Minibinder design against a RES family NAD+ phosphorylase from Pseudomonadota

Target sequence: MVRRNFLQIQGVFYRSVLATNAGAVLDPPGPQSAGRYHRHGQPALYMSPLPEWSISAVSGYMREDGLARVLIPISVTDAWVLDQRNEELSLRMGINPQTSNGSWREAIRSGLVPGSWVNADRARASGADGMIDCSRNIPNGWHLCLFRWNEPETPQVKVCGDPINVSLS

Starting binder sequence: MSEIVKKFEDGELTDEEVFKELEKLAKKNQKDDPKYRKILLLIIRFSRKRFKSMDFEGKIKYAKWLVNLIEN

Modelled complex:
């Protein structure tokens, strides 16, 4: 509708997943899954604009579990997202980007609602296709989280290249 | 506190030399198993393309990020 409050995103993005899950790379999370920008049962698709940012995001888990990942290139077309890097615009839309940076796991453990969930709820209600997540570690880094895709009137996403093995022998 | 970053800040290393030093640092890190070392080298290799498009202050920050990733 009026999209001046959203950033148009398109291009090639990258998602690192367990090698055994490569065929399901575009599937929404399972009903028991929660993340920074999705409550249990909500769809979310997390991606990085650069391959090294995607690999970095999973590298700690790989150190802990020793399980192989693959890096999958994904084309994204016509996504209109709330850009949390624009603090002024975000605040006008009732979203405080700083509250997205807190530990969502610790909030849940303490019986609280994570600030990132409140921000994501507001972005979903505003009609955004997704949000930009500001990286807490990577200089000027960011990630894309889509809330909807491959449905009528939503962004089209598809695998657009061969998986790249991440630390398989 | 990284010697690589200090030398780069002081103009003693070129962009290419920074990446050669980062690769050496990753290869010498014996606390990580060989699979994790390959992940670090892959991140360094992809980062090399990105590095050239940054301004100098951005390059310093990115090199610091890469050193921290290798060492921690």
């Amino acid at each position: 509708m009026v999209r001046r409050n959203f950033l148009q995103i398109q291009g090639v993005f990258y998602r690192s997943v367990l090698a055994t899950n490569a065929g399901a790379v575009l599937d929404p999370p399972g009903p028991q899954s929660a993340g920074r920008y999705h409550r249990h049962g909500q769809p979310a698709l997390y991606m990085s604009p650069l391959p090294e940012w995607s690999i970095s995001a999973v590298s700690g888990y790989m150190r802990e579990d020793g399980l192989a990942r693959v890096l999958i290139p994904i084309s994204v077309t016509d996504a209109w997202v709330l850009d949390q890097r624009n603090e002024e615009l975000s605040l006008r839309m009732g979203i405080n980007p700083q509250t997205s940076n807190g530990s969502w796991r610790e909030a849940i453990r303490s019986g609280l609602v994570p600030g990132s969930w409140v921000n994501a709820d507001r972005a979903r209600a505003s009609g955004a296709d997704g949000m930009i997540d500001c990286s807490r570690n990577i200089p000027n880094g960011w990630h894309l989280c889509l809330f909807r895709w491959n449905e009528p009137e939503t962004p089209q996403v598809k695998v657009c290249g061969d998986p790249i093995n991440v630390s398989l022998s | 506190m990284s010697e690589i970053v200090k030398k780069f800040e002081d103009g003693e290393l070129t962009d290419e030399e920074v990446f050669k030093e980062l690769e050496k640092l990753a290869k010498k890190n014996q606390k990580d198993d060989p699979k994790y070392r390959k992940i670090l080298l892959l991140i360094i290799r992809f980062s090399r393309k990105r590095f050239k498009s940054m301004d100098f202050e951005g390059k310093i920050k990115y090199a610091k990020w890469l050193v921290n990733l290798i060492e921690n």

All structures and changes in binding described here were computed, and none was measured.

1. Mutating binder Lys61 to Val and Tyr62 to Phe, both in helix 4, weakened the modelled interaction. Valine still rested against target Pro139, as lysine had. Phenylalanine, lacking the hydroxyl, lost the tyrosine's hydrogen bonds to target Glu52 and Trp53 and only grazed Glu52. Elsewhere, binder Arg50 gained a salt bridge to Glu52 and binder Leu42 left target Ile55. The missing hydrogen bonds were a plausible cause, although the mutations were not separated here.

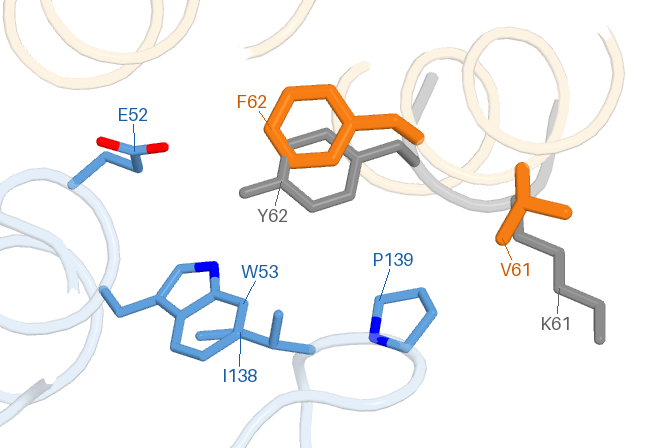
Tyr62 to Phe and Lys61 to Val near target Glu52, Trp53, Ile138 and Pro139, with old side chains in gray, new ones in orange and target residues in blue. Throughout, dashed lines are the polar contacts of just the one model drawn; the discussion ignores those that don't recur across predictions.

2. Tyr36 to Leu, in helix 3, had a negative predicted effect. The tyrosine had packed against target Ser59 and Arg63 and hydrogen-bonded to the arginine, whereas leucine kept only the packing with Arg63. A shorter side chain with no polar group probably suited this polar patch less well.

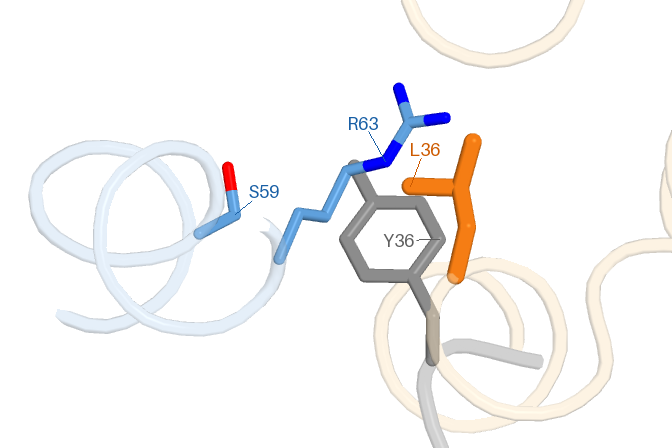
Tyr36 to Leu beside target Ser59 and Arg63.

3. With Ile43 to Tyr, also in helix 3, the modelled interaction became much weaker. Isoleucine had sat against Ile55 and Ser56 on a target helix, but the tyrosine candidate could not be placed reliably on the target. The site may have had too little room for a phenol ring.

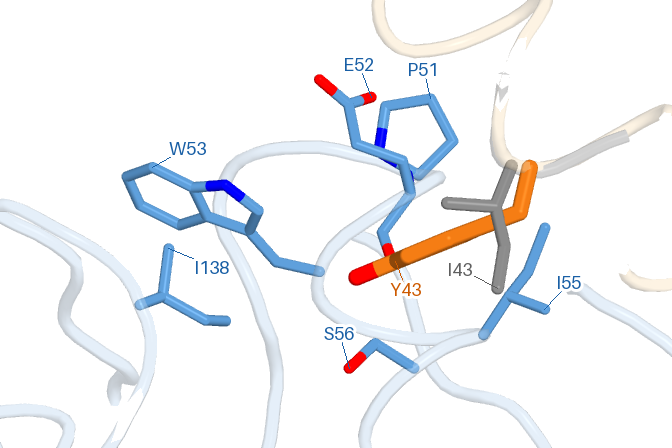
Ile43 to Tyr, overlaid on the earlier design's pose, with target Pro51, Glu52, Trp53, Ile55, Ser56 and Ile138.

4. Tyr62 to Phe on its own had a strongly negative predicted effect. No dependable binding pose emerged once the hydrogen bonds to target Glu52 and Trp53 were no longer possible. Since only the hydroxyl had been removed, that group appeared to help anchor helix 4. The contacts did not explain why the same mutation cost less alongside Val61 in candidate 1.

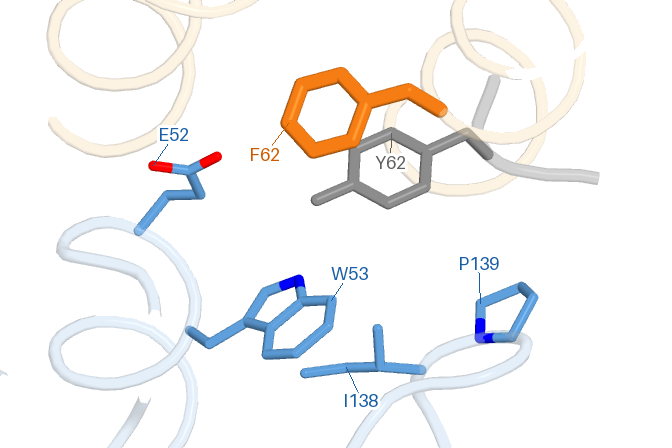
Tyr62 to Phe near target Glu52, Trp53, Ile138 and Pro139.

5. Lys35 to Arg in helix 3, together with Gly58 to Glu in helix 4, strengthened the modelled interaction. Lys35 had made no lasting contact, while arginine lay against Leu168 in the target's terminal loop, a surface its long chain and flat guanidinium could cover. Position 58 had no stable target contact before or after, though replacing glycine can steady a helix. Either mutation could have been responsible, and both were carried into the new parent sequence.

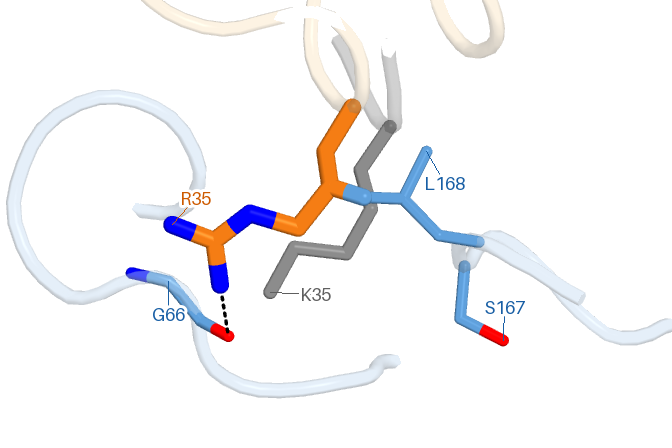
Lys35 to Arg with target Gly66, Ser167 and Leu168.

6. The predicted effect of Met54 to Leu, in the loop between helices 3 and 4, was positive. Neither residue made a steady contact with the target, but binder Tyr62 now packed against target Trp53, and binder Trp65 against target Glu52. Leucine may have adjusted how the two helices sat together, an indirect effect that the contacts could not establish. Leu54 joined the parent sequence.

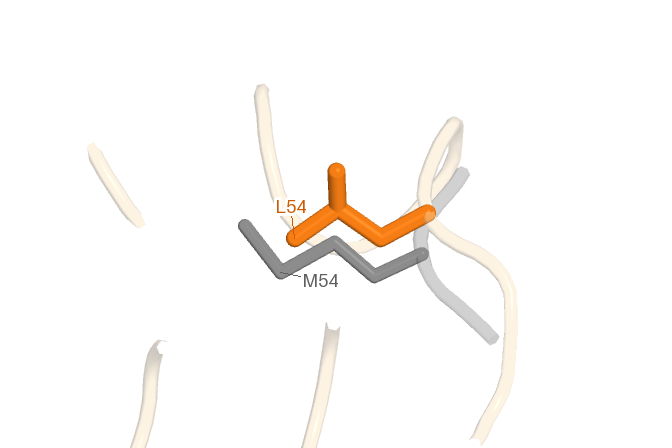
Met54 to Leu, with no target residue near enough to be drawn.

7. Tyr62 to Trp made the modelled interaction far weaker. The indole packed against target Leu50, Glu52 and Trp53, but the tyrosine's hydrogen bonds to the latter two were gone. Binder Phe46 also lost target Leu71, while binder Arg50 formed a salt bridge with Glu52. As with phenylalanine, an aromatic surface seemed unable to stand in for a well-placed hydroxyl.

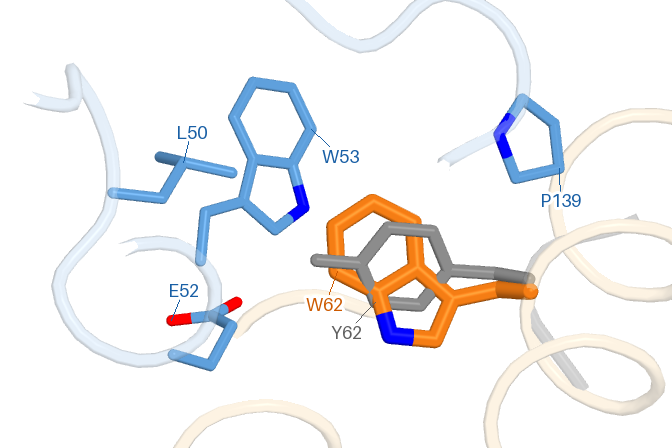
Tyr62 to Trp among target Leu50, Glu52, Trp53 and Pro139.

8. For Ile43 to Trp, the predicted effect was sharply negative. The compact contact with target Ile55 and Ser56 gave way to a complex with no trustworthy arrangement. This matched the tyrosine result and again suggested that a large ring could not fit against the target helix here.

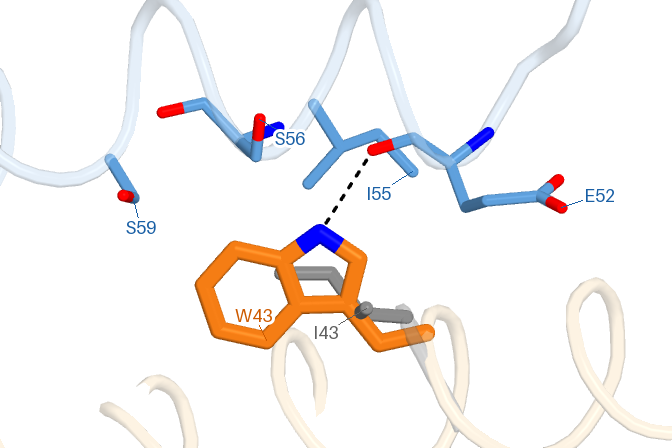
Ile43 to Trp near target Glu52, Ile55, Ser56 and Ser59.

9. Changing Arg35 to His greatly weakened the modelled interaction. Histidine scarcely reached target Leu168, on which arginine had rested. Hydrogen bonds that the parent sequence made from binder Tyr36 to target Ser59 and from binder Lys38 to the backbone of target Ser169 disappeared, as did the packing of binder Tyr62 on target Trp53. A new contact between binder Leu42 and target Val166 did not compensate. The longer arginine may have helped hold the target's tail alongside helix 3.

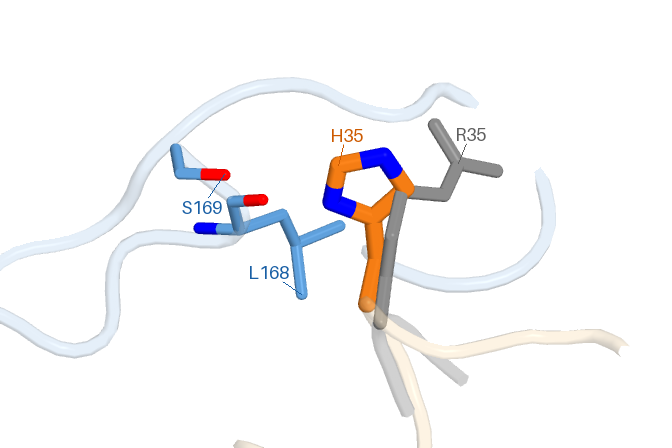
Arg35 to His beside target Leu168 and Ser169.

10. Ile39 to Leu, in helix 3, left the modelled interaction essentially unchanged. Leucine kept the contacts with target Met62 and Leu168 and added Ile55 and Ser59, while binder Leu42 picked up target Val166. In exchange, binder Tyr36 lost both its packing and its hydrogen bond with Ser59, and binder Ile43 left target Ser56. This largely hydrophobic patch apparently accepted either isomer, and the parent sequence kept Ile39.

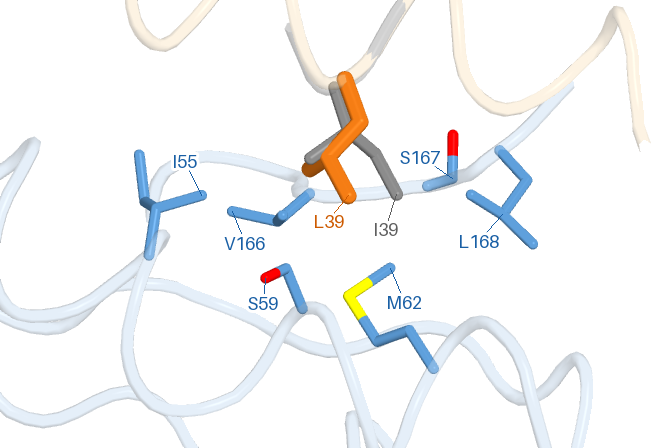
Ile39 to Leu among target Ile55, Ser59, Met62, Val166, Ser167 and Leu168.

11. Arg37 to Leu combined with Ser47 to Ala, both in helix 3, was neutral in its predicted effect. Position 37 had no persistent target contact with either side chain, and alanine brushed target Glu52 as lightly as serine had. Binder Ile39 gained a contact with target Val166. Both positions seemed peripheral, and neither mutation was retained.

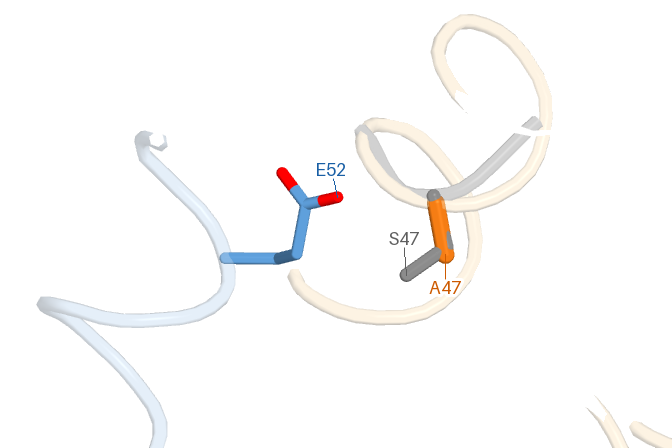
Ser47 to Ala next to target Glu52.

12. The modelled interaction grew weaker with Arg35 to Lys plus Tyr62 to Arg. Lysine still lay against target Leu168, and binder Leu42 gained target Val166. Arg62 preserved the packing on target Trp53 but hydrogen-bonded to neither it nor Glu52, and formed no salt bridge despite the nearby acid. The loss was consistent with the other replacements of Tyr62, though a contribution from Lys35 could not be excluded.

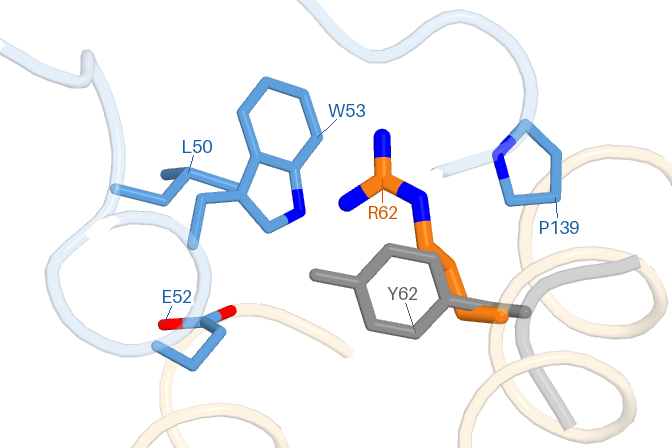
Tyr62 to Arg near target Leu50, Glu52, Trp53 and Pro139.

13. Ile43 to Lys had a large negative predicted effect. Like the aromatic substitutions, it left the binder without a credible pose. Lysine would have put a charge where isoleucine had covered target Ile55 and Ser56. All three replacements were longer than isoleucine and carried a polar group, so the site probably called for something compact and nonpolar.

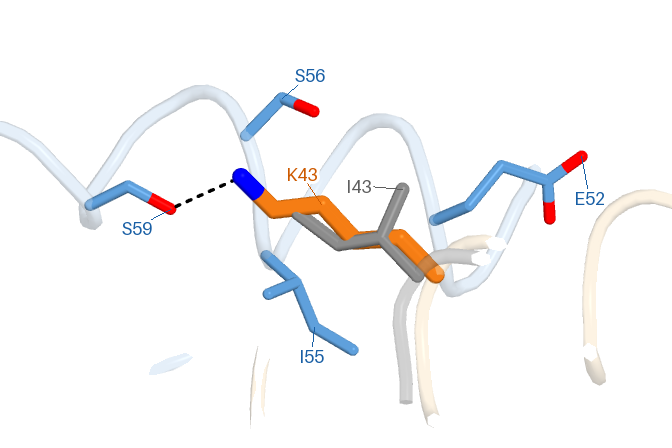
Ile43 to Lys near target Glu52, Ile55, Ser56 and Ser59.

14. Arg50 to Tyr, toward the end of helix 3, made the modelled interaction much stronger. Arginine had packed only against target Leu50, whereas tyrosine covered both Leu50 and Trp53, plausibly because a ring suited these neighboring hydrophobic side chains. Binder Leu42 gained target Val166, and the hydrogen bond from binder Tyr36 to target Ser59 was lost. Binder Tyr62 traded its packing on Trp53 for target Pro139 and gave up its hydrogen bond to Glu52, while keeping the one to Trp53. The bond to Glu52 therefore looked dispensable in this setting. This candidate became the parent sequence.

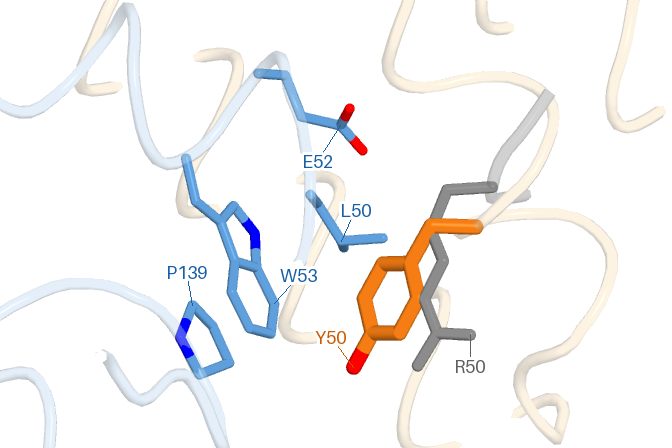
Arg50 to Tyr with target Leu50, Glu52, Trp53 and Pro139.

15. Ser47 to Ala, made alone, produced no appreciable change in the modelled interaction. Alanine packed against target Glu52, which serine had only skimmed. Binder Glu58 gained a hydrogen bond to target Asn140, and binder Tyr62 recovered its bond to Glu52 and its packing on target Trp53. The contacts did not explain why these additions brought no benefit, and Ser47 stayed.

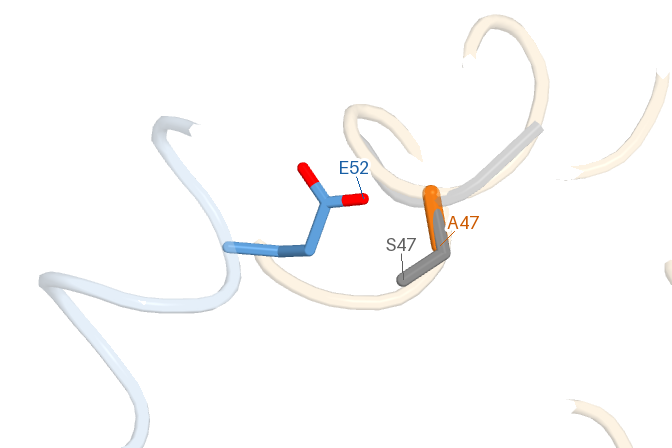
Ser47 to Ala beside target Glu52.

16. Pairing Ser47 to Ala with Phe56 to Asn, in helix 4, also had a negligible predicted effect. Ala47, Glu58 and Tyr62 of the binder gained the same contacts as in candidate 15. Neither phenylalanine nor asparagine at binder position 56 engaged the target consistently, which probably explained why so different a side chain was tolerated. The parent sequence was unchanged.

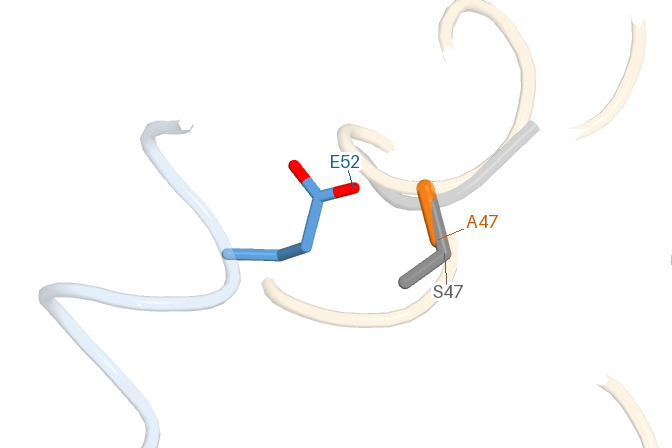
Ser47 to Ala and target Glu52 in the candidate that also carried Phe56 to Asn.

17. After Leu42 to Ile, in helix 3, the modelled interaction was about as strong as before. Leucine had packed against target Ile55 and Val166, and isoleucine, which branches closer to the backbone, made only glancing contact with them. Binder Glu58 again hydrogen-bonded to target Asn140. Close packing at position 42 did not appear critical, and the mutation was not adopted.

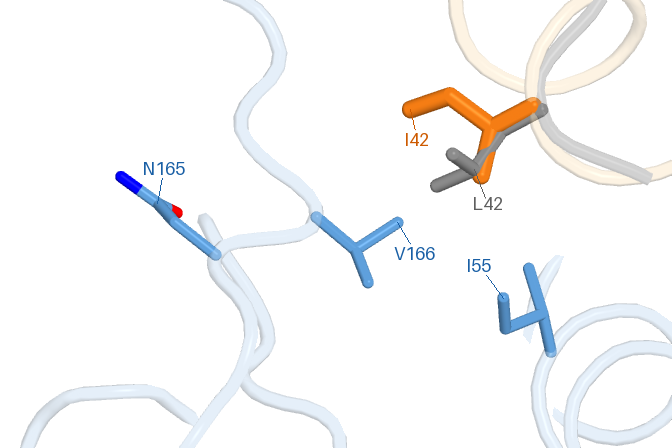
Leu42 to Ile near target Ile55, Asn165 and Val166.

18. Asn72 to Gln, at the binder's C-terminus, made no real difference to the modelled interaction. The backbone at this position had hydrogen-bonded to target Arg63 in the starting design, but in the parent sequence the contact was already faint, and it remained so with glutamine. The bond from binder Glu58 to target Asn140 appeared here too. A longer amide seemed to offer little at this loose end, so Asn72 was kept.

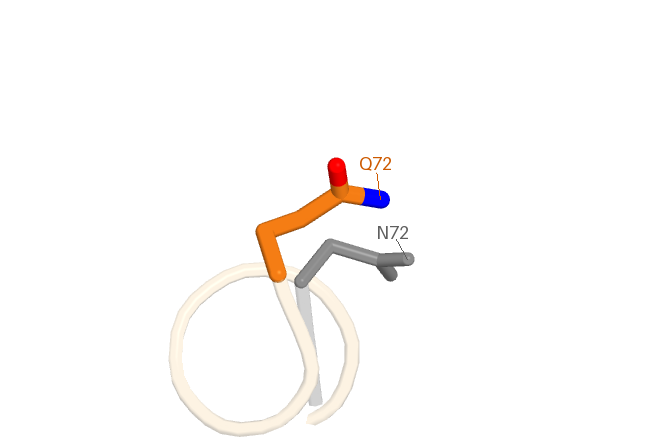
Asn72 to Gln, with no target residue close enough to be shown.

Candidate 14 was the best design overall. It carried Lys35 to Arg, Arg50 to Tyr, Met54 to Leu and Gly58 to Glu, and its interaction was predicted to be far stronger than that of the starting design, with a confidently modelled interface.

Final binder sequence: MSEIVKKFEDGELTDEEVFKELEKLAKKNQKDDPRYRKILLLIIRFSRKYFKSLDFEEKIKYAKWLVNLIEN

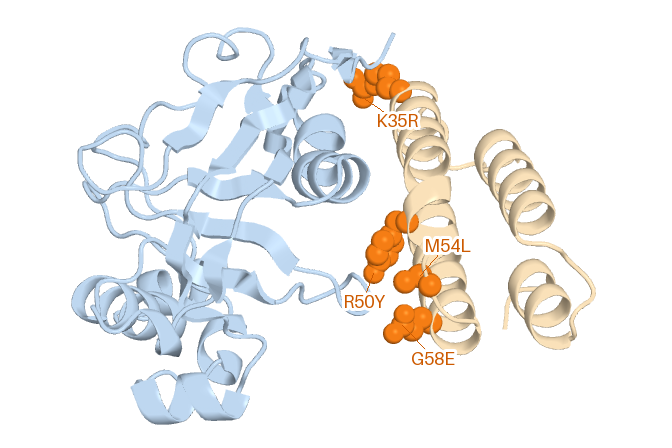
The whole final complex, with the target in pale blue, the binder in pale orange and the side chains that differ from the start as orange spheres.

The predictions favored a largely hydrophobic face on binder helix 3. Compact Ile43 sat against target Ile55 and Ser56, and Phe46 covered target Pro51, Glu52, Ile55 and Leu71. Either isoleucine or leucine served at binder position 39, by target Met62 and Leu168, and at position 42, by target Ile55 and Val166. At one end of this face, tyrosine at binder position 50 over target Leu50 and Trp53 was clearly preferred to arginine. At the other, the favored arrangement had binder Tyr36 against target Ser59 and Arg63, with binder Arg35 and Lys38 reaching Leu168 and Ser169 in the target's tail.

On helix 4, the predictions favored Tyr62, hydrogen-bonded to target Trp53 and gathered with binder Lys61 and Trp65 around target Pro139. Trp65 also covered target Ser56 and Ile138. Phe46, Lys38 and Trp65 were never mutated, so their importance rested on contacts alone. Away from the interface, leucine was preferred to methionine at binder position 54, while the separate value of Glu58 remained unknown.

The mutations to avoid, according to the predictions, were bulky or charged residues at binder position 43, any of the tested replacements for Tyr62, histidine at position 35 and leucine at position 36. Extra contacts were not enough in themselves, since neither a salt bridge to target Glu52 nor a hydrogen bond to target Asn140 came with a stronger modelled interaction in the candidates that gained them.